# Tuning an antibody Fv against a Mycobacteroides recombinase

The starting design is an antibody Fv that meets its target with both chains, the light chain lying mostly along helices and the heavy chain against strand and loop residues. The target is a Mycobacteroides recombinase, possibly a single domain of it. Nothing here is measured: every structure and every effect on binding is predicted.

Target sequence: MTTVTYTRAAQSSSKEIAGQQALCRDLCQRRGWEIATEYVDNGYGAFAHRPAFEAMVKAIESGQIQRVVIDAAYRISRSLADMNVFLDLTETHGVEVAIAQQALNAR

Starting design: VH: DVKLQESGGGSVKLGGSLKLSCVVSGFTISDYTMSWVRQTPEKRLELVAVIWDEEDLTYYPDNVKGRFTISRDNAENTLYLQMSSLKSEDTALYYCAREKQFQYYLDYWGQGTSVTVSS VL: DIQLTQSPASLAVSLGQRATISCRASQSRIYNGFFFMHWYQHKPGQPPKLLIKYVIKLASGVPARFSGSGSGTDFTLNIHPVEEEDTATYYCQHGHNGLMTFGGGTKLEIK

Predicted starting complex, target first:
């Protein structure tokens, strides 16, 4: 199962991106998931055109991705409508969405 | 057609044991996260056990941990809940329910099987 | 742990009017997953039925008179127009990997 991460900072910040990646990598390590790609949009707001997010969406549509890991839901969108569009996409393509800040320590 | 059917409920004395079963059809049980949820006499819904579709990882809330064991038989498409050291607060209608991992909701539930714990 | 408080505990609504059921998540823990709020309908003698997933998305086969909304810690189920068949207990549920918390339930009666 191909697992990817997505991280985004509205203002350019290597430190913020590294912090998000650390949470996503920790969840993946604890679950035994190997990360194939880390998608990063550093300096892009939630309503901007986000190159890494768009690339990830295309990879989902082509069946290349089976799991997306994010630290928090609002990395995708702060709008319920936009988030539901993304969740419809992932559901249609059988893609699991895991959120590190809400994941259990179930081992 | 997705169906879940619980069985094995009944009356049992304090400190007793009971094993519940849930036979599923219309899907392969090993492809899904399965849960036991109970409805108390006060009509509250409570999660009592989860078994994930990968690695047979399990979760129990503190009030049943060490007393309840969830398990499955993938060849028989059957989920189990072994209950021991039963208490009066375990009196409830027990449902099995299905979740595909990381959907965070239960899309199909069984009809439930009643457990009564009496002194 | 997230605690969910539903209000009211019960309500009676005239046929054709609007029923509004509230679910409030506790502030004892900070969660970024407010999108993982779901609603169930439970009629006597039937299994619980998923109505709404992800705050606003109707489950398959659920009529459009059901709708959900919410933000932050406050979430709402609306039924408009209310029909006789809507007599049931409604539960909100917050879910994340391995933890599911249910609200206390709201009993809806058609008067």
């Amino acid at each position: 199962m191909t697992t990817v991460t997505y991280t985004r900072a509205a203002q350019s910040s290597s430190k913020e991106i590294a912090g998000q990646q650390a949470l996503c990598r920790d969840l993946c390590q604890r679950r035994g998931w190997e990360i194939a790609t880390e998608y990063v949009d550093n300096g892009y707001g939630a309503f901007a055109h986000r190159p890494a997010f768009e690339a990830m969406v295309k990879a989902i549509e082509s069946g290349q991705i089976q799991r997306v890991v994010i630290d928090a839901a609002y990395r995708i969108s702060r709008s319920l409508a936009d988030m539901n569009v993304f969740l419809d996409l992932t559901e249609t393509h059988g893609v699991e969405v895991a959120i590190a800040q809400q994941a259990l320590n179930a081992r | 057609d997705v169906k879940l059917q619980e069985s094995g409920g009944g009356s049992v004395k304090l400190g007793g044991s009971l094993k519940l079963s849930c036979v599923v059809s219309g899907f392969t049980i090993s492809d899904y996260t399965m849960s036991w949820v109970r409805q108390t006499p006060e009509k509250r819904l409570e999660l009592v056990a989860v078994i994930w579709d990968e690695e047979d990882l399990t979760y129990y809330p503190d009030n049943v941990k060490g007393r309840f064991t969830i398990s499955r038989d993938n060849a028989e498409n059957t989920l189990y809940l072994q209950m021991s050291s039963l208490k009066s607060e375990d009196t409830a209608l027990y449902y099995c329910a299905r979740e595909k991992q990381f959907q965070y909701y239960l899309d199909y539930w069984g009809q439930g099987t009643s457990v009564t714990v009496s002194s | 742990d997230i605690q969910l408080t539903q209000s009211p505990a019960s309500l009676a609504v005239s046929l054709g009017q609007r029923a509004t059921i509230s679910c409030r998540a506790s502030q004892s823990r900070i969660y970024n997953g407010f999108f993982f709020m779901h609603w169930y309908q439970h009629k006597p003698g039937q299994p619980p039925k998923l109505l709404i997933k992800y705050v606003i998305k109707l489950a398959s086969g659920v009529p459009a008179r059901f709708s959900g909304s919410g933000s932050g810690t406050d979430f709402t189920l609306n039924i408009h127009p209310v029909e006789e068949e809507d007599t049931a207990t409604y539960y909100c549920q917050h879910g994340h990997n391995g933890l599911m918390t249910f609200g206390g339930g709201t009993k809806l009666e058609i008067k």

Numbering is sequential along each chain. Binder residues are marked heavy or light, and unmarked residues belong to the target.

Light F35, Y54, V55 and I56 cover a hydrophobic patch formed by L80, M83 and L87, while light K53 and K57 pair with E91 and D88. Light N32 meets Y74, and light F36 meets I99 and Q102. Heavy F102 rests against W33, E96 and A98, with CDR-H2 making contacts nearby. Each step mutates the parent, meaning the best design so far, and is compared with it.

## Step 1

What does heavy F102S with light V55W do? Predicted binding is reduced, and the variant cannot be placed reliably. Serine gives up the CDR-H3 ring that lies against W33 and A98, while tryptophan may be too bulky where the CDR-L2 valine meets L80. Either could be responsible.

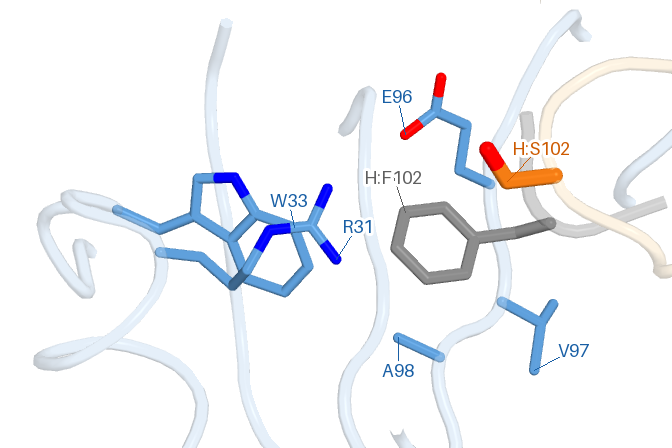
Heavy F102S overlaid on the parent's pose near W33, E96 and A98, with the old side chain gray, the new one orange and target residues blue. Each close-up shows one of several predicted models, with close polar atoms joined by dashes; the text counts only contacts that most of the models share.

## Step 2

How does light I56W/L99W fare? It scores below the parent. Light I56 rests against L80, whereas light L99, in CDR-L3, only grazes L104. The variant's position is uncertain, so crowding by either tryptophan is just a possibility.

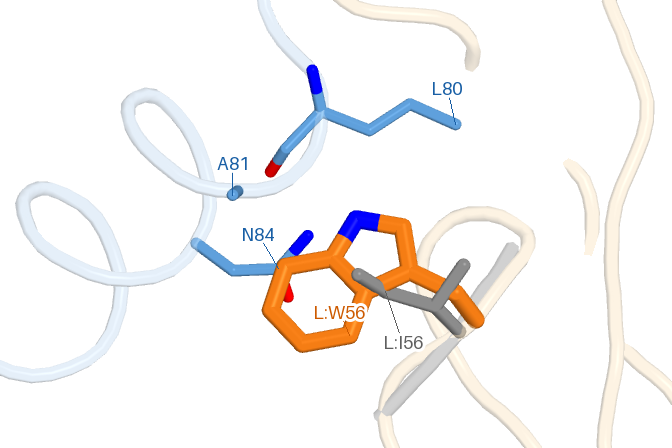
Light I56W overlaid on the parent's pose beside L80, A81 and N84.

## Step 3

What about heavy F102Y with light N32A? The pair is expected to reduce affinity, and no dependable binding mode emerges. Tyrosine keeps the ring but brings a hydroxyl toward W33 and A98, and alanine trims the CDR-L1 side chain that meets Y74. Their effects cannot be separated.

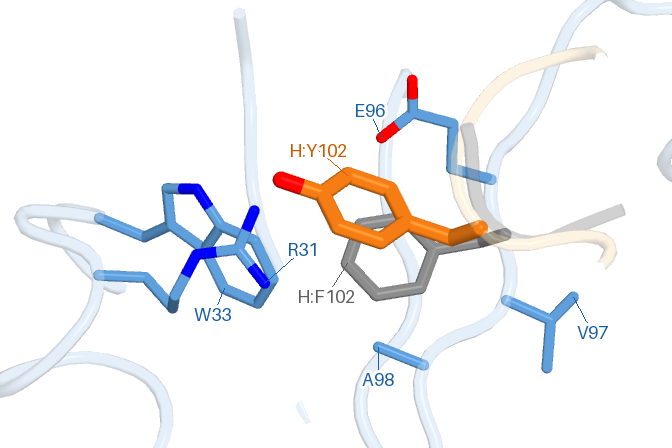
Heavy F102Y overlaid on the parent's pose near W33, E96 and A98.

## Step 4

What follows from light N32G/G98A? The variant comes out behind in the prediction, with its placement unresolved. Glycine removes the side chain facing Y74, and alanine restricts a CDR-L3 position that only brushes L104. Both may alter loop shape, since glycine permits backbone angles other residues resist.

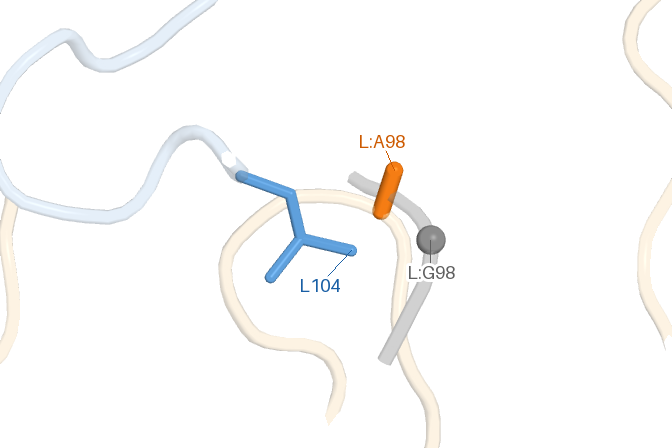
Light G98A overlaid on the parent's pose beside L104.

## Step 5

How does light K57R/N97Q compare? Predicted binding is improved, and this becomes the parent. The CDR-L2 lysine pairs with D88 alone, but arginine's broad guanidinium group reaches both D88 and E91, and the residue also hydrogen-bonds to N84 and lies against L87.

In CDR-L3, asparagine only skims Q102 to L104. The longer glutamine hydrogen-bonds to the Q101 backbone, rests against Q102 and bonds to it through its own backbone. Light H96 also gains a hydrogen bond to Q102, and heavy F102 reaches L27. Both mutations plausibly contribute.

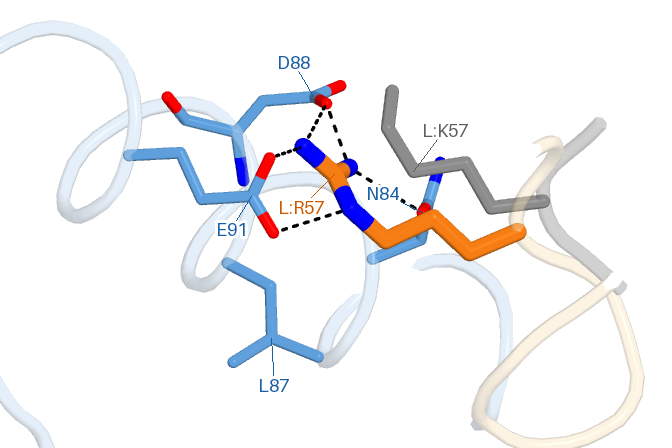
Light K57R with N84, L87, D88 and E91.

## Step 6

What happens with heavy F102I and light R57V? The variant is expected to be a much weaker binder and has no trustworthy pose. Valine cannot supply arginine's salt bridges or its hydrogen bond to N84. Isoleucine stays hydrophobic but lacks the flat ring that fits among L27, W33, A98 and A103.

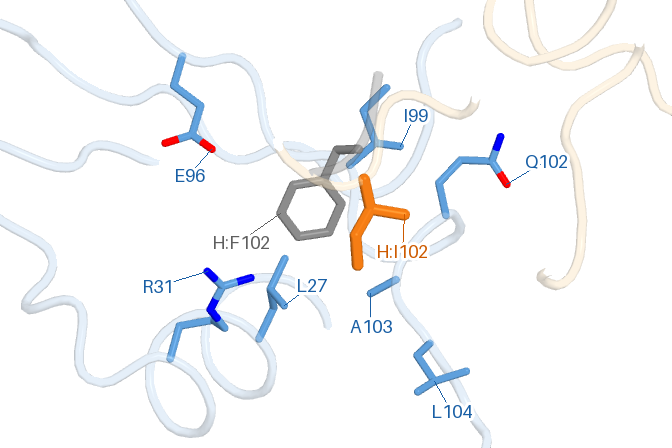
Heavy F102I overlaid on the parent's pose near L27, R31, E96 and A103.

## Step 7

What is the effect of heavy W52N with light F36S? Predicted binding is essentially unchanged, so the parent stays. Asparagine touches L104 just as the CDR-H2 tryptophan does. Serine loses the ring's contacts with I99 and Q102, and light G95 loses its backbone bond to Q102. Meanwhile light N32 gains contacts with A72 and Q101, and light R57 bonds to the N84 backbone. Gains and losses may cancel.

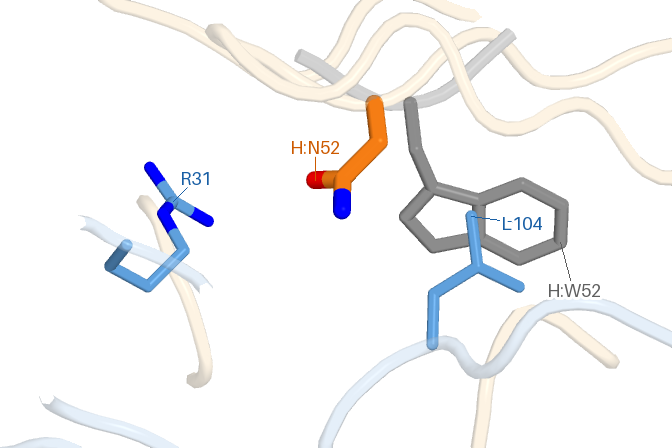
Heavy W52N with R31 and L104.

## Step 8

What does heavy W52T do alone? It is expected to enhance affinity and is carried forward. Threonine keeps the contact with L104, so a large ring seems unnecessary here. Light R57 gains a hydrogen bond to the N84 backbone, which may mean the smaller residue lets the whole Fv settle better.

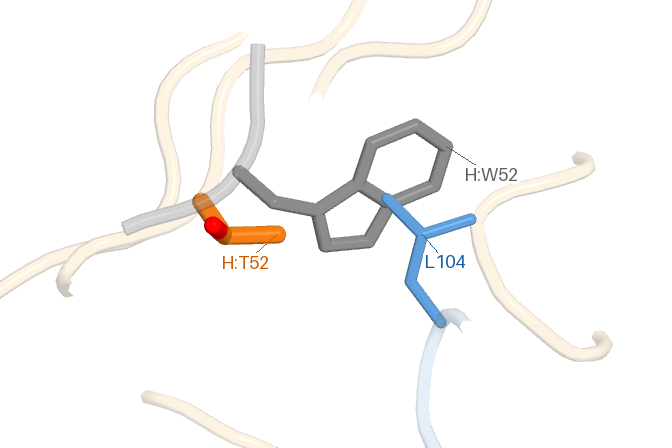
Heavy W52T beside L104.

## Step 9

How does light V55T/R57D turn out? It scores far below the parent, and its placement is unreliable. Aspartate would put a negative charge beside D88 and E91, probably turning attraction into repulsion. Threonine also brings a hydroxyl to the hydrophobic contact with L80 and may share the cost.

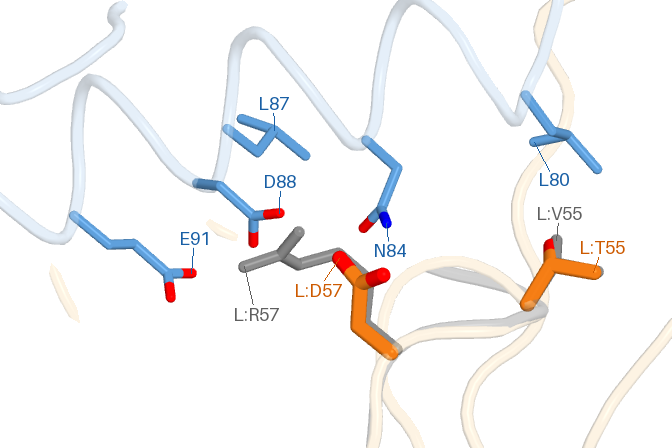
Light V55T/R57D overlaid on the parent's pose with L80, N84, L87, D88 and E91.

## Step 10

What comes of heavy F102R with light G95R? Predicted binding is sharply reduced. The heavy-chain arginine still touches W33 and forms a salt bridge with E96, but it sits near the positive R31 and R67 and loses the contacts with L27, A98 and A103. The CDR-L3 arginine, like glycine, only grazes Q102.

Heavy L57, Q101 and Y104 also lose their contacts with L104, R31 and Q102, respectively. A new salt bridge apparently cannot offset the lost packing and nearby like charges.

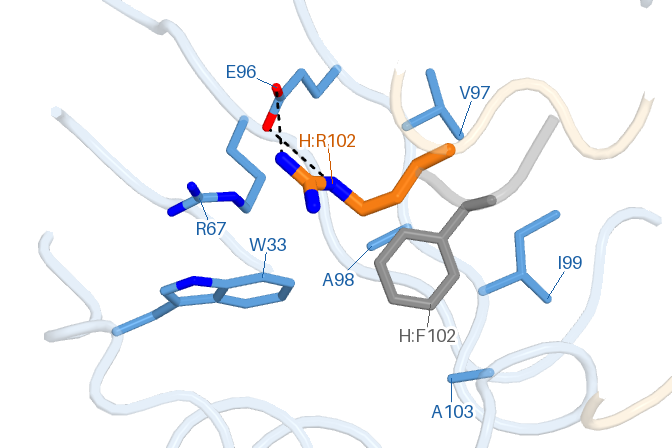
Heavy F102R with W33, R67, E96, A98 and A103.

## Step 11

What does light F36Y do? It comes out far behind in the prediction, with no well-defined binding mode. The only addition is a hydroxyl on the CDR-L1 ring that meets I99 and Q102. Since serine is tolerated here alongside heavy W52N, the likelier problem is lack of room for a longer side chain, rather than polarity itself.

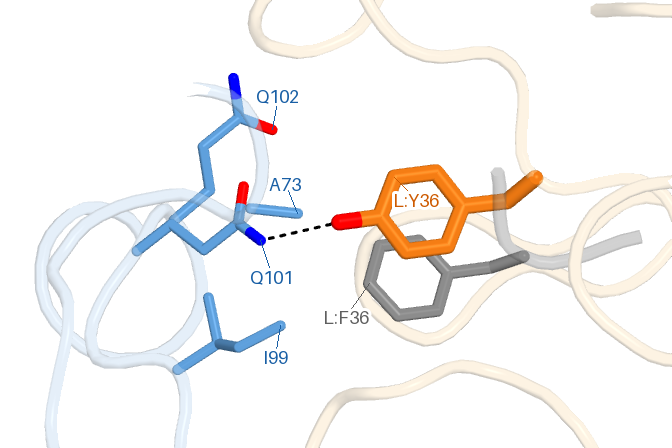
Light F36Y near A73, I99, Q101 and Q102.

## Step 12

How does light F35Q/Y54D compare? It is expected to reduce affinity greatly, and the pose is left uncertain. In the parent, light F35 covers M83 and L87, and light Y54 also leans on L87. Polar replacements probably suit that greasy surface poorly, and aspartate adds negative charge near an acidic stretch of helix.

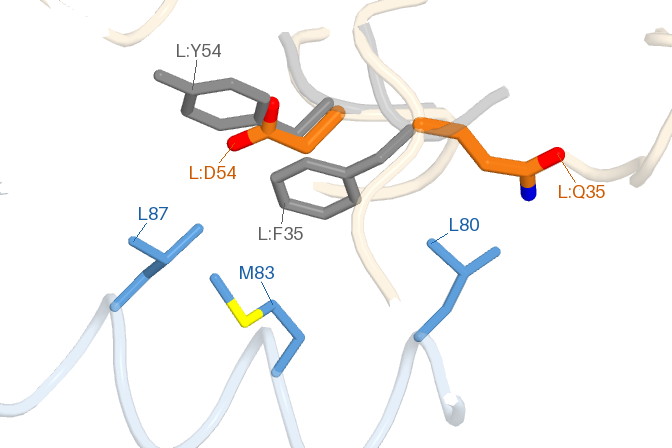
Light F35Q/Y54D overlaid on the parent's pose with L80, M83 and L87.

## Step 13

What about heavy T52Q with light F35H? This variant scores below the parent. Glutamine keeps the contact with L104, although heavy L57 loses its own. Histidine touches L80 instead of M83 and L87, suggesting that the smaller, more polar ring covers the patch less well. This pair alone cannot apportion the loss.

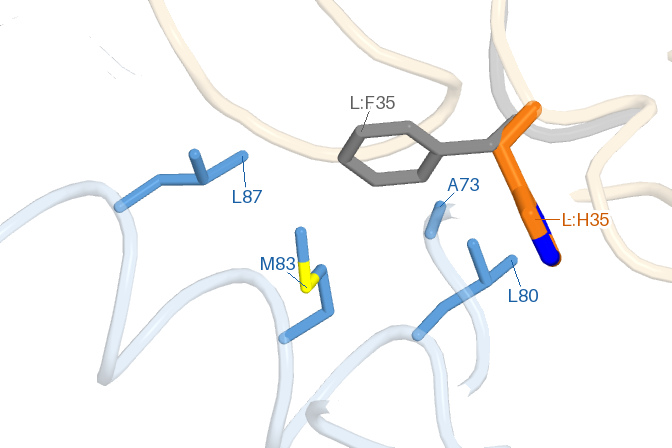
Light F35H with A73, L80, M83 and L87.

## Step 14

What follows from heavy D53Q with light Q97L? Predicted binding is greatly reduced. Neutral glutamine loses the salt bridge that the CDR-H2 aspartate makes with R31 in the parent. Leucine gives up the hydrogen bonds to Q101 and Q102 and only skims that region. Light N32, light H96 and heavy L57 also lose packing, while light R57 gains some against D88. Both lost polar anchors could matter.

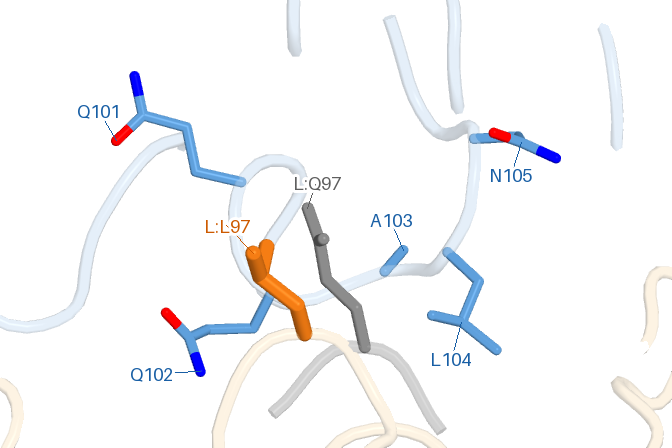
Light Q97L beside Q101, Q102 and L104.

## Step 15

How does light F35H fare by itself? It is expected to be a weaker binder. The contacts with M83 and L87 disappear, and histidine finds no lasting replacement. This mutation could therefore account for step 13 without heavy T52Q, and the site appears to prefer a nonpolar ring.

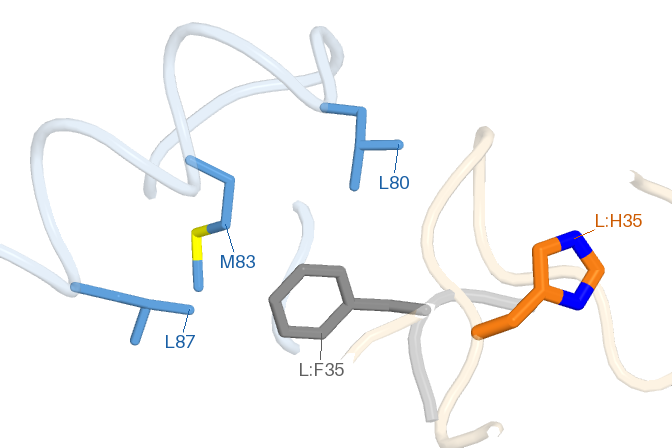
Light F35H with L80, M83 and L87.

## Step 16

What is the effect of light H96W/L99R? The variant comes out ahead in the prediction and becomes the parent. Tryptophan keeps histidine's packing against Q102 but not its hydrogen bond. Neither leucine nor arginine at light 99 holds a steady target contact. Heavy Q101 loses its bond to R31, and heavy F102 loses L27 and A103. The contacts do not explain the gain, and neither mutation can be credited alone.

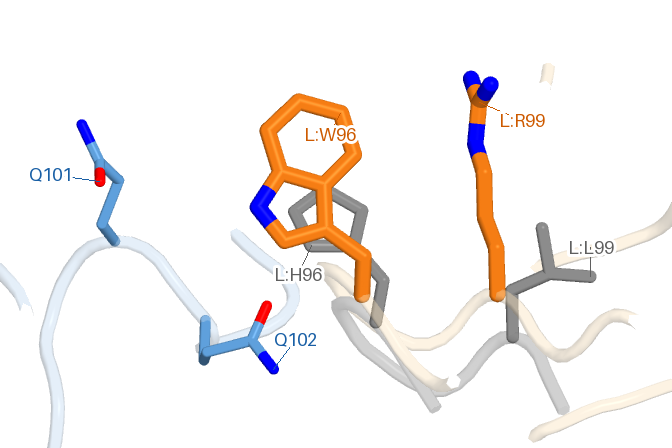
Light H96W/L99R with Q101 and Q102.

## Step 17

What does light I56T do? It scores far below the parent. Isoleucine now rests against N84, and threonine exchanges that packing for a hydrogen bond to the same residue, while heavy L57 loses touch with N105. Nonpolar bulk here seems worth more than a hydrogen bond that water could also supply.

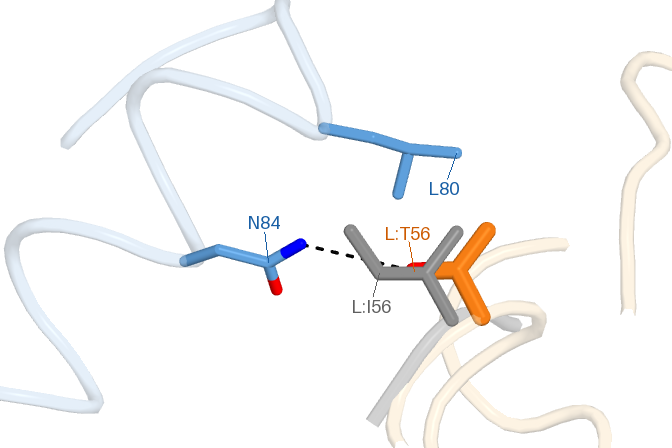
Light I56T with L80 and N84.

## Step 18

How does light N32L/R57K turn out? Predicted binding is reduced. Lysine retains the salt bridges with D88 and E91 but loses the hydrogen bonds to N84 and the packing against N84 and L87. Leucine leaves Y74 and only brushes Q101, and light Q97 loses a backbone bond to Q102. The heavy chain gains contacts with R31, L27 and Q102, apparently too little to compensate. Arginine may offer more than charge, though the leucine clouds the comparison.

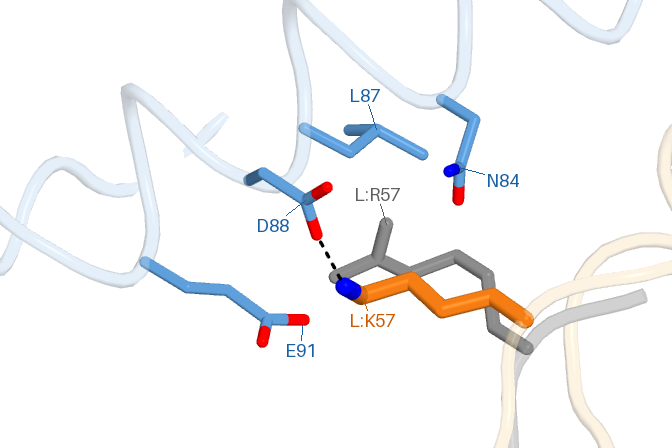
Light R57K with N84, L87, D88 and E91.

## The resulting design

The best design is the one from step 16, carrying heavy W52T and light K57R/H96W/N97Q/L99R. It scores far above the start in the prediction, and its interface is modelled with confidence.

Final design: VH: DVKLQESGGGSVKLGGSLKLSCVVSGFTISDYTMSWVRQTPEKRLELVAVITDEEDLTYYPDNVKGRFTISRDNAENTLYLQMSSLKSEDTALYYCAREKQFQYYLDYWGQGTSVTVSS VL: DIQLTQSPASLAVSLGQRATISCRASQSRIYNGFFFMHWYQHKPGQPPKLLIKYVIRLASGVPARFSGSGSGTDFTLNIHPVEEEDTATYYCQHGWQGRMTFGGGTKLEIK

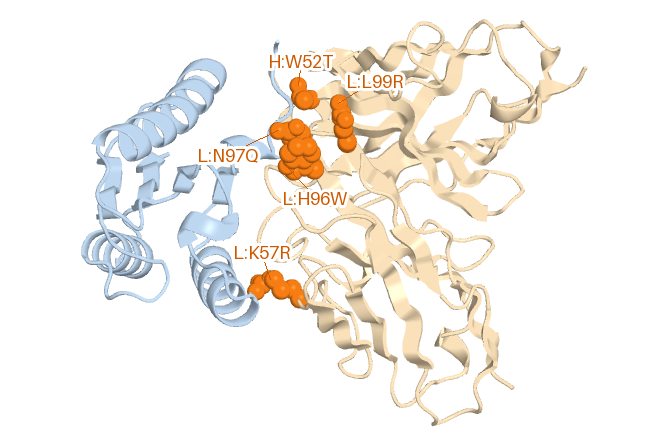
The whole final complex, with the target pale blue, the binder pale orange and side chains that differ from the start as orange spheres.

## What this target wants from a binder

Along the helix from L80 to E91, the predictions favor hydrophobic cover bordered by positive charge. Phenylalanine at light 35 and isoleucine at light 56 have the clearest support, from single mutations. Light V55 and Y54 complete the cover, light K53 pairs with E91, and arginine at light 57 engages N84, L87, D88 and E91.

Around Q101 and Q102, they favor hydrogen-bonding glutamine at light 97, with light W96 and F36 packed alongside. Light R99 accompanies the tryptophan but has no evident interface role. Light N32 meets Y74, and every variant replacing it scores lower, though always with a second mutation.

On the heavy chain, they favor compact threonine at 52 against L104 and phenylalanine at 102 against W33 and A98, the latter tested only in pairs. Acidic heavy D53, E54 and E55 complement R31 and R30.

The predictions argue against polar replacements on the hydrophobic patch, negative charge facing D88 and E91, positive charge near R31 and R67, and tyrosine at light 36. Here, a new hydrogen bond or salt bridge does not appear to repay the loss of well-fitted nonpolar packing.